# Shaping a minibinder against Arcelin-5A

Arcelin-5A is a lectin-like seed protein of the common bean, Phaseolus vulgaris. The site considered here consists mostly of loops, mixing polar and hydrophobic side chains.

Target sequence: ATETSFNFPNFHTDDKLILQGNATISSKGQLQLTGVGSNELPRVDSLGRAFYSDPIQIKDSNNVASFNTNFTFIIRAKNQSISAYGLAFALVPVNSPPQKKQEFLGIFNTNNPEPNARTVAVVFNTFKNRIDFDKNFIKPYVNENCDFHKYNGEKTDVQITYDSSNNDLRVFLHFTVSQVKCSVSATVHLEKEVDEWVSVGFSATSGLTEDTTETHDVLSWSFSSKFRNKLSN

The binder has 66 residues and meets this site with two helices.

Starting binder: SDAGDSPEQKAFKKLVRKIIRKLVAQLDDAYNKIESGKYGEKEQAELKERYNFVANAIEDHMELLR

A model of the two together, with the target as the first chain:
């Protein structure tokens, strides 16, 4: 089984990342998923995705991987009380193209369970002001309020862990100026929801009007995965 | 009416109604372009997709007014 580890303390155009849609890397080394327009204003009706260039093994015949990922993002909205749509960390099919914009976050195409998207995501949902755990389609199976509106513009530290021994997916989020924290956990059988090999990364979409638009910038990202079965030599 | 709403809720709903009016204008624009018959198959499909996205956005924002 293949274990993967990487660390981007900032981003460069020659990093091992695949950028899709409007995603770009700024001169300051920030991954701007939905880009920025003139005068660094948020782009309206934008979609962007960024994935680590190598596929990541989630399972083999005997074992399911555990992983730990840490990243920092900033979301800046034109109107912090009403903005759309948010940013997702996702495990998606390898080489998948961008999906639908808007509430689908570039990772889903339907609000129905079929066809199966073979995708698991943690969504930082600025439109609904909550953290969503999504699998298969855009309707969350778990969600928890988190006040992205009130703390808009803060550097936000996130840790996501998956422990395959008990199928626990867990998110810790920390707004760094206000020191406010949000957390969510749920059981998910990743081996049943995603492909054996996946792409791991980010996707984001912005709103349809200048009033509801926002930026989605990732400042740093680290990831590591492990298989705990010693018999898989 | 907004009689039971706080001043903050009233200001929020006013912003939401402003956003909805802009989205309705976007919807009308897409509809008129679709019905004009001026565009080829590819552009027609793109206009219909835009119409659907704007329509969904209107529904989402309408829910915030309840």
């Amino acid at each position: 089984a293949t274990e993967t580890s990487f660390n981007f303390p900032n981003f460069h155009t020659d990093d091992k990342l695949i950028l899709q849609g409007n995603a770009t890397i700024s001169s300051k080394g920030q991954l701007q998923l939905t880009g920025v327009g003139s005068n660094e204003l948020p782009r309206v009706d934008s979609l962007g995705r960024a994935f680590y260039s190598d596929p990541i093994q989630i399972k083999d015949s005997n074992n399911v991987a555990s992983f730990n990922t840490n990243f920092t993002f900033i979301i800046r909205a034109k109107n912090q009380s009403i903005s759309a749509y948010g940013l997702a960390f996702a495990l998606v099919p390898v080489n998948s193209p961008p999906q639908k914009k808007q509430e689908f976050l570039g990772i889903f195409n339907t609000n129905n369970p079929e066809p199966n998207a073979r995708t698991v995501a943690v969504v930082f949902n600025t439109f609904k002001n909550r953290i969503d755990f999504d699998k298969n389609f855009i309707k969350p199976y778990v969600n928890e309020n988190c006040d992205f509106h009130k703390y808009n513009g803060e550097k936000t530290d996130v840790q996501i862990t998956y422990d395959s021994s008990n199928n626990d997916l867990r998110v810790f989020l920390h707004f760094t100026v206000s020191q406010v924290k949000c957390s969510v956990s749920a059981t998910v059988h990743l081996e049943k929801e995603v492909d054996e090999w996946v792409s791991v990364g980010f996707s984001a979409t912005s709103g349809l009007t200048e009033d509801t638009t926002e930026t989605h910038d990732v400042l740093s990202w680290s990831f590591s995965s492990k298989f705990r079965n010693k018999l898989s030599n | 009416s907004d009689a039971g709403d706080s001043p903050e809720q009233k200001a929020f709903k006013k912003l939401v109604r402003k956003i909805i009016r802009k989205l309705v204008a976007q919807l009308d624009d897409a509809y008129n372009k679709i019905e004009s018959g001026k565009y080829g198959e590819k552009e027609q499909a793109e206009l219909k997709e835009r119409y659907n996205f704007v329509a969904n956005a209107i529904e989402d924002h309408m829910e915030l007014l309840r």

Every structure and binding verdict here comes from computation rather than measurement. Each round edits the running best, initially the starting binder, and is compared with it.

## Helix 2 and the target loops

Round 1. Do the binder edits F53G and H61Y hurt binding?

Prediction: No, they help. Both sit on helix 2. Y61 keeps histidine's contact with target F127, reaches target T212 and hydrogen-bonds to the backbone of target I82. Glycine gives up phenylalanine's packing against target K100 and Q102. Either edit could supply the gain, and both enter the running best.

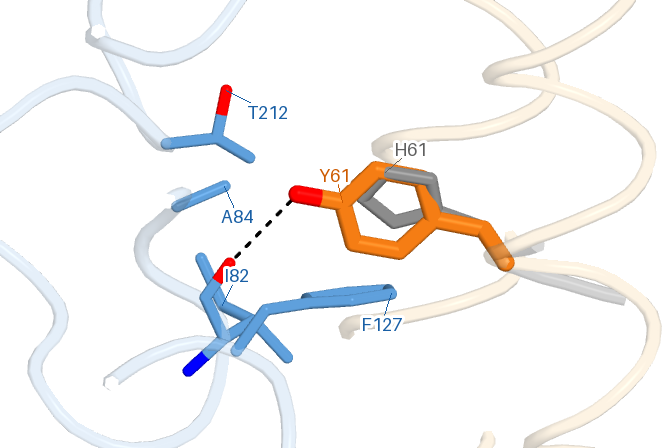
H61Y beside target I82, A84, F127 and T212, with the old side chain gray, the new one orange and target residues blue. In every panel, a dashed line is a polar contact in that particular model; the text goes by what most predictions agree on, which may be fewer bonds.

Round 2. Is the effect of A3E with Y61H on affinity positive, negative or null?

Prediction: Negative. Binder position 3, in a loop, makes no lasting contact either way. Histidine retains target F127 but loses the I82 hydrogen bond and T212 contact, making it the likelier cause.

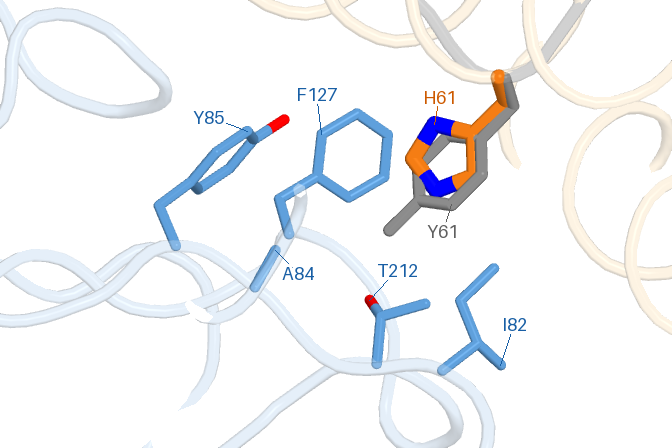
Y61H among target I82, Y85, F127 and T212.

Round 3. Which tag fits G53F with Y61F: better, worse or tie?

Prediction: Far worse. The binder cannot be placed reliably, so its new contacts are unknown. Restored bulk at position 53 and the missing hydroxyl at 61 are both plausible causes.

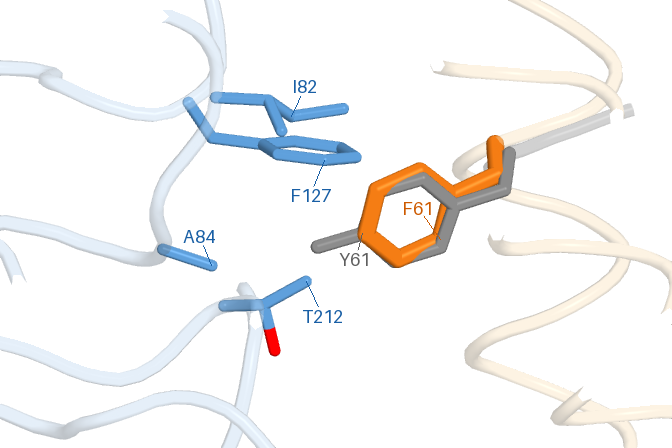
Y61F with target I82, A84, F127 and T212.

Round 4. How does predicted affinity change with K18I and Y61M?

Prediction: It falls sharply, and no dependable arrangement emerges. K18, on helix 1, only grazes target D211 beforehand, so suspicion rests on methionine, which lacks tyrosine's ring and hydroxyl.

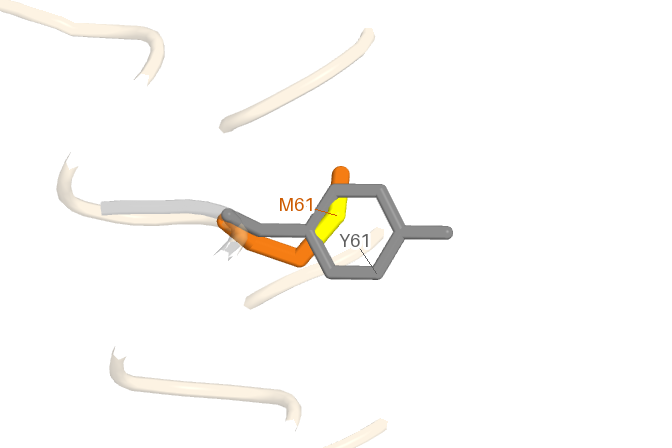
Y61M, with the old binder laid onto the new pose and no target residue near enough to draw.

Round 5. Do R50Y and G53F disrupt association with the target?

Prediction: Yes, association weakens. Tyrosine, on helix 2, forfeits arginine's salt bridge to target D45. F53 lies against target K100, Q102 and F104, and binder E49 gains a salt bridge to that same lysine. Added contacts evidently need not improve a design.

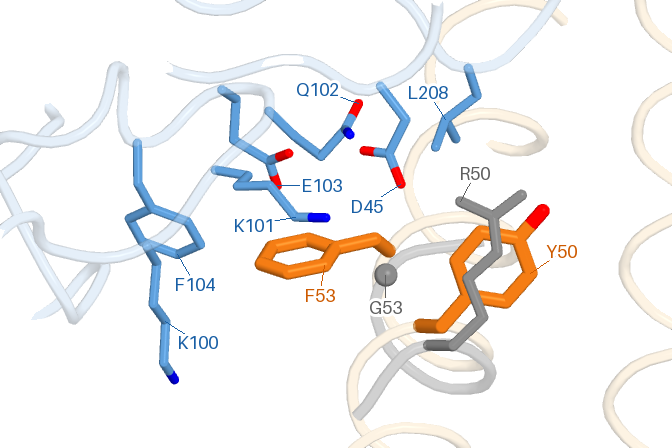
G53F and R50Y near target D45, K100, Q102, F104 and L208.

## Along the face of both helices

Round 6. Would you say L15V and K22F improve or spoil binding?

Prediction: They spoil it. On helix 1, valine still meets target I82, but phenylalanine trades lysine's salt bridge with target D211 for contact with T209. Binder L23 and Q26 also release target L208, while helix 2 gains contacts. The lost charge pair may explain the decline.

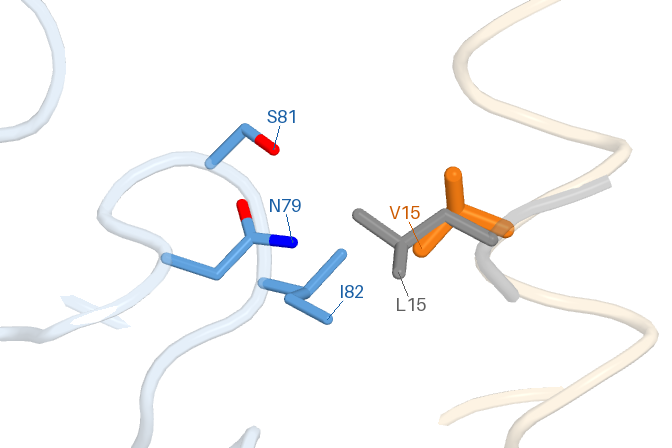
L15V beside target N79, S81 and I82.

Round 7. Does binding suffer with K18Y and L64Y?

Prediction: No, the pair is essentially neutral. Binder position 18 remains at the fringe of target D211. On helix 2, Y64 keeps leucine's packing with target F127 and adds a hydrogen bond to its backbone, without evident benefit. Neither edit is kept.

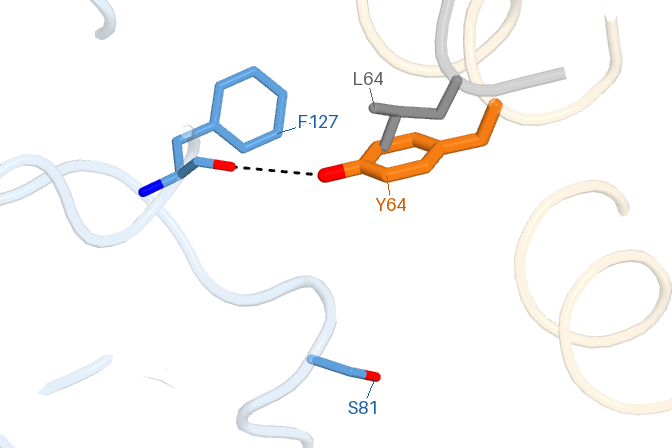
L64Y beside target S81 and F127.

Round 8. Is the effect of Y61H alone positive, negative or null?

Prediction: Negative. Histidine touches target I82 and F127, but the backbone hydrogen bond and the contact with target T212 disappear. This single edit isolates tyrosine's advantage, which probably comes from a longer reach that combines ring packing with a well-placed hydroxyl.

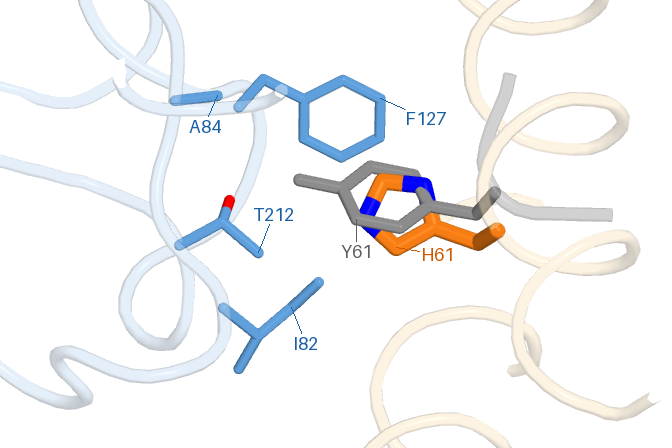
Y61H with target I82, A84, F127 and T212.

Round 9. Is the variant with L15H and A57L better, worse or tied?

Prediction: Far worse, with no trustworthy placement. In the running best, L15 rests on target I82, while A57, on helix 2, brushes target Y85 and L208. Histidine may weaken a hydrophobic contact, leucine may crowd the interface, or both.

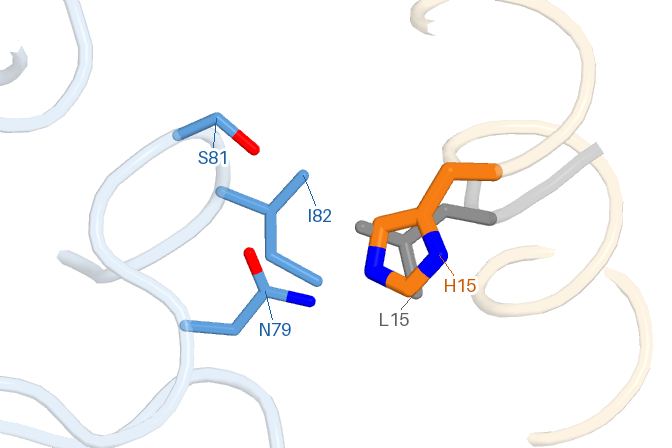
L15H with target N79, S81 and I82.

Round 10. What happens to predicted affinity with R50W and D60W?

Prediction: It falls. On helix 2, W60 removes a negative charge near target E103 and spreads across target Y85, E103, F127 and K128. However, W50 loses the salt bridge to target D45, and binder Q26 loses its hydrogen bond to the backbone of target L208. These losses may outweigh the new packing.

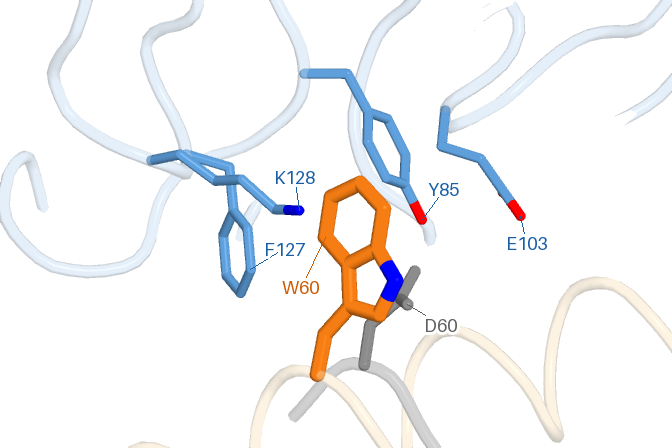
D60W among target Y85, E103, F127 and K128.

Round 11. Do K18R and Y61R disrupt the binder's association?

Prediction: Yes, it weakens. R61 preserves the hydrogen bond to target I82 and the packing with F127 and T212, so those contacts do not explain the result. R18 finds no stable partner, and binder L15 slips off target I82. A flexible, charged chain may substitute poorly for tyrosine's ring, though neither edit is isolated.

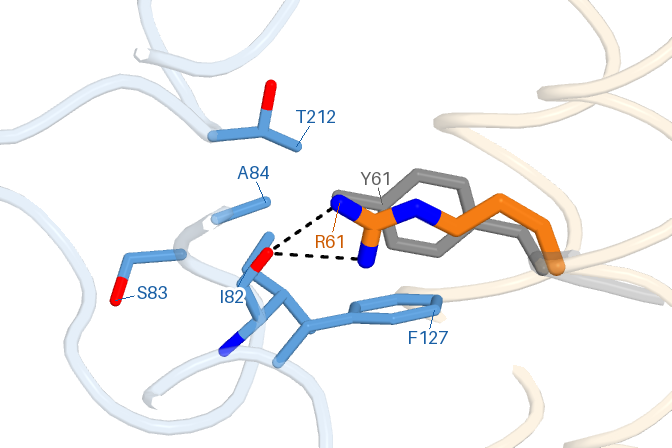
Y61R among target I82, S83, F127 and T212.

Round 12. Can you tell whether R50H and Y61H improve or spoil binding?

Prediction: They spoil it. H50 gives up the salt bridge to target D45, and H61 again lacks the hydrogen bond to target I82. Binder K22 gains a salt bridge to target E210, apparently too little to compensate. Since Y61H is harmful alone, R50H need not be to blame.

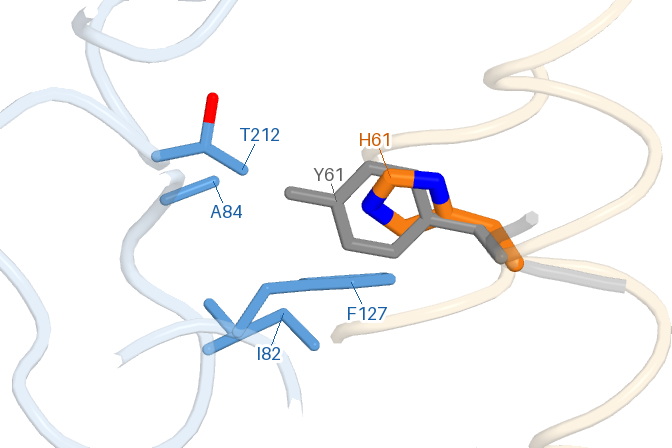
Y61H beside target I82, A84, F127 and T212.

Round 13. Would L23I and G53L hurt binding?

Prediction: Yes, binding suffers. The binder adopts a different pose, where neither new residue holds a contact. Previously, L23 on helix 1 rests against target L208 and T209, and G53 skims target Q102 and L208. Isoleucine's branching or leucine's added bulk could upset that fit.

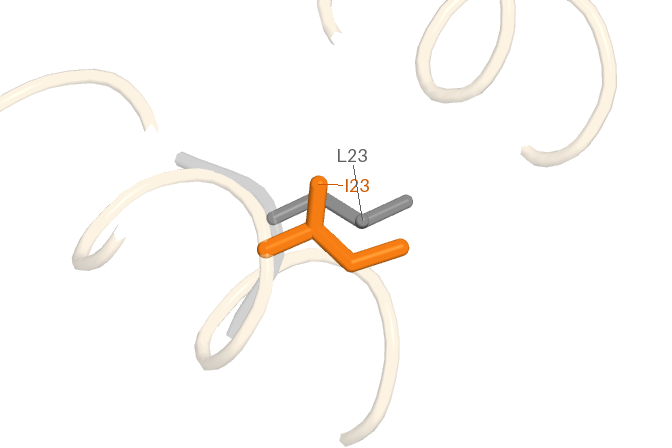
L23I, with the old binder overlaid on the new pose and no target residue within drawing range.

Round 14. Is the effect of F12N on affinity positive, negative or null?

Prediction: About null. On helix 1, asparagine exchanges phenylalanine's packing against target S81 and I82 for a hydrogen bond to that serine. The ring appears dispensable, but the running best stays unchanged.

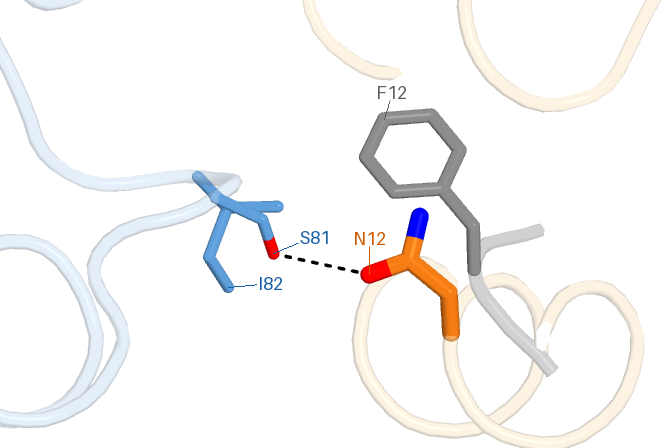
F12N beside target S81 and I82.

## The middle of the interface

Round 15. How would you tag A57W: better, worse or tie?

Prediction: Far worse. The binder has no convincing position on the target. Even alanine grazes target Y85 and L208, which suggests there is too little room for tryptophan's double ring.

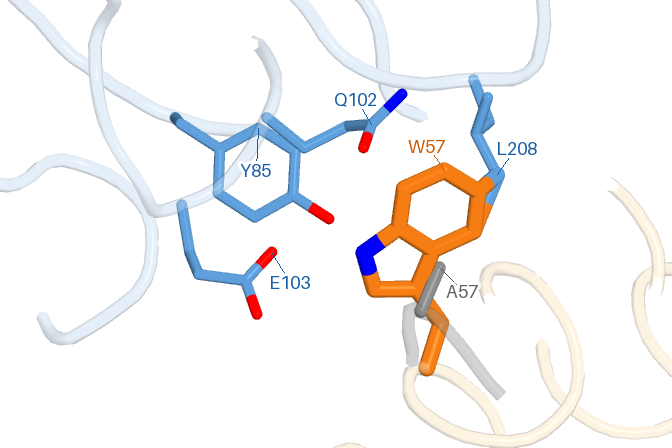
A57W with target Y85, Q102, E103 and L208.

Round 16. How does predicted affinity respond to L23M and R50N?

Prediction: It rises. Methionine keeps target L208 but releases T209, and asparagine abandons the salt bridge to target D45. Binder Q26 also loses its hydrogen bond. In exchange, binder N56 and the G53 backbone hydrogen-bond to target Q102, and binder V54 meets target L208. Helix 2 may be settling closer, though neither edit can claim sole credit. Both carry forward.

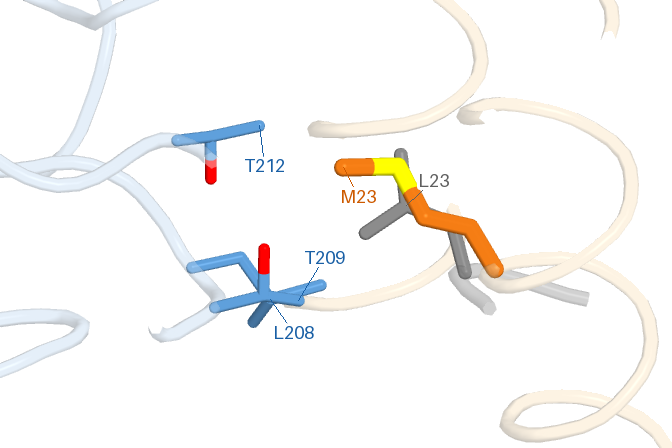
L23M near target L208, T209 and T212.

Round 17. Does I19T disrupt association?

Prediction: No, it slightly promotes it. On helix 1, the smaller, more polar threonine keeps target I82 but loses T212. Binder N56 gains packing against target Q102, while binder M23 leaves target L208. These exchanges do not clearly explain the small gain. The edit is kept.

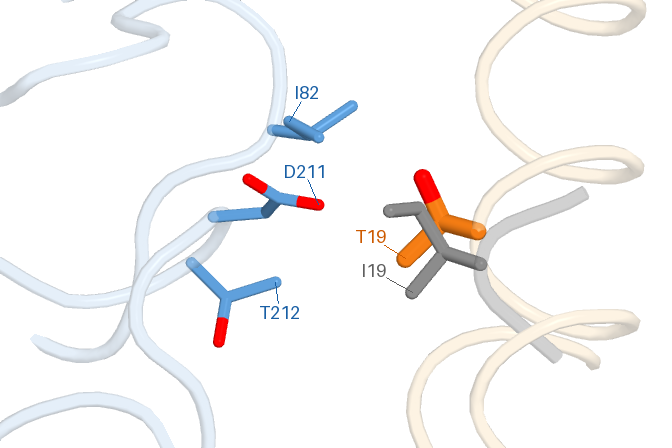
I19T near target I82, D211 and T212.

## The interface as a whole

The overall best carries I19T, L23M, R50N, F53G and H61Y. It is predicted to bind far better than the starting binder, with moderate confidence in the modelled interface.

Final binder: SDAGDSPEQKAFKKLVRKTIRKMVAQLDDAYNKIESGKYGEKEQAELKENYNGVANAIEDYMELLR

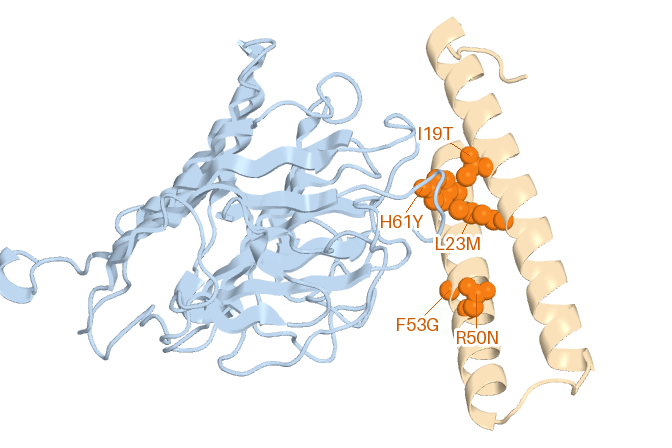
The final complex, with the target pale blue, the binder pale orange and side chains that differ from the start as orange spheres.

What does Arcelin-5A want from a binder? The predictions favor an interface carried mainly by helix 2, with tyrosine at position 61 bonding to the backbone of target I82 and packing against F127 and T212. Histidine is poorer there, and designs with phenylalanine, methionine or arginine also lose, each alongside another edit. Binder L64 and D60 add packing against target F127, and D60 hydrogen-bonds to target Y85 despite the like charge of nearby E103.

The predictions also favor small residues at binder positions 53 and 57. Glycine and alanine plausibly let binder V54 reach target L208 and binder N56 reach target Q102 and E103. On helix 1, the favored design places L15 and T19 against target I82 and pairs positively charged K22 with target D211. Binder positions 12, 18 and 64 appear to tolerate some change, and the salt bridge from position 50 is not essential.

Chiefly, the predictions argue against replacing Y61 or putting a bulky side chain at 57. Less certainly, since the evidence comes from paired edits, they discourage enlarging G53 or removing the charge of K22.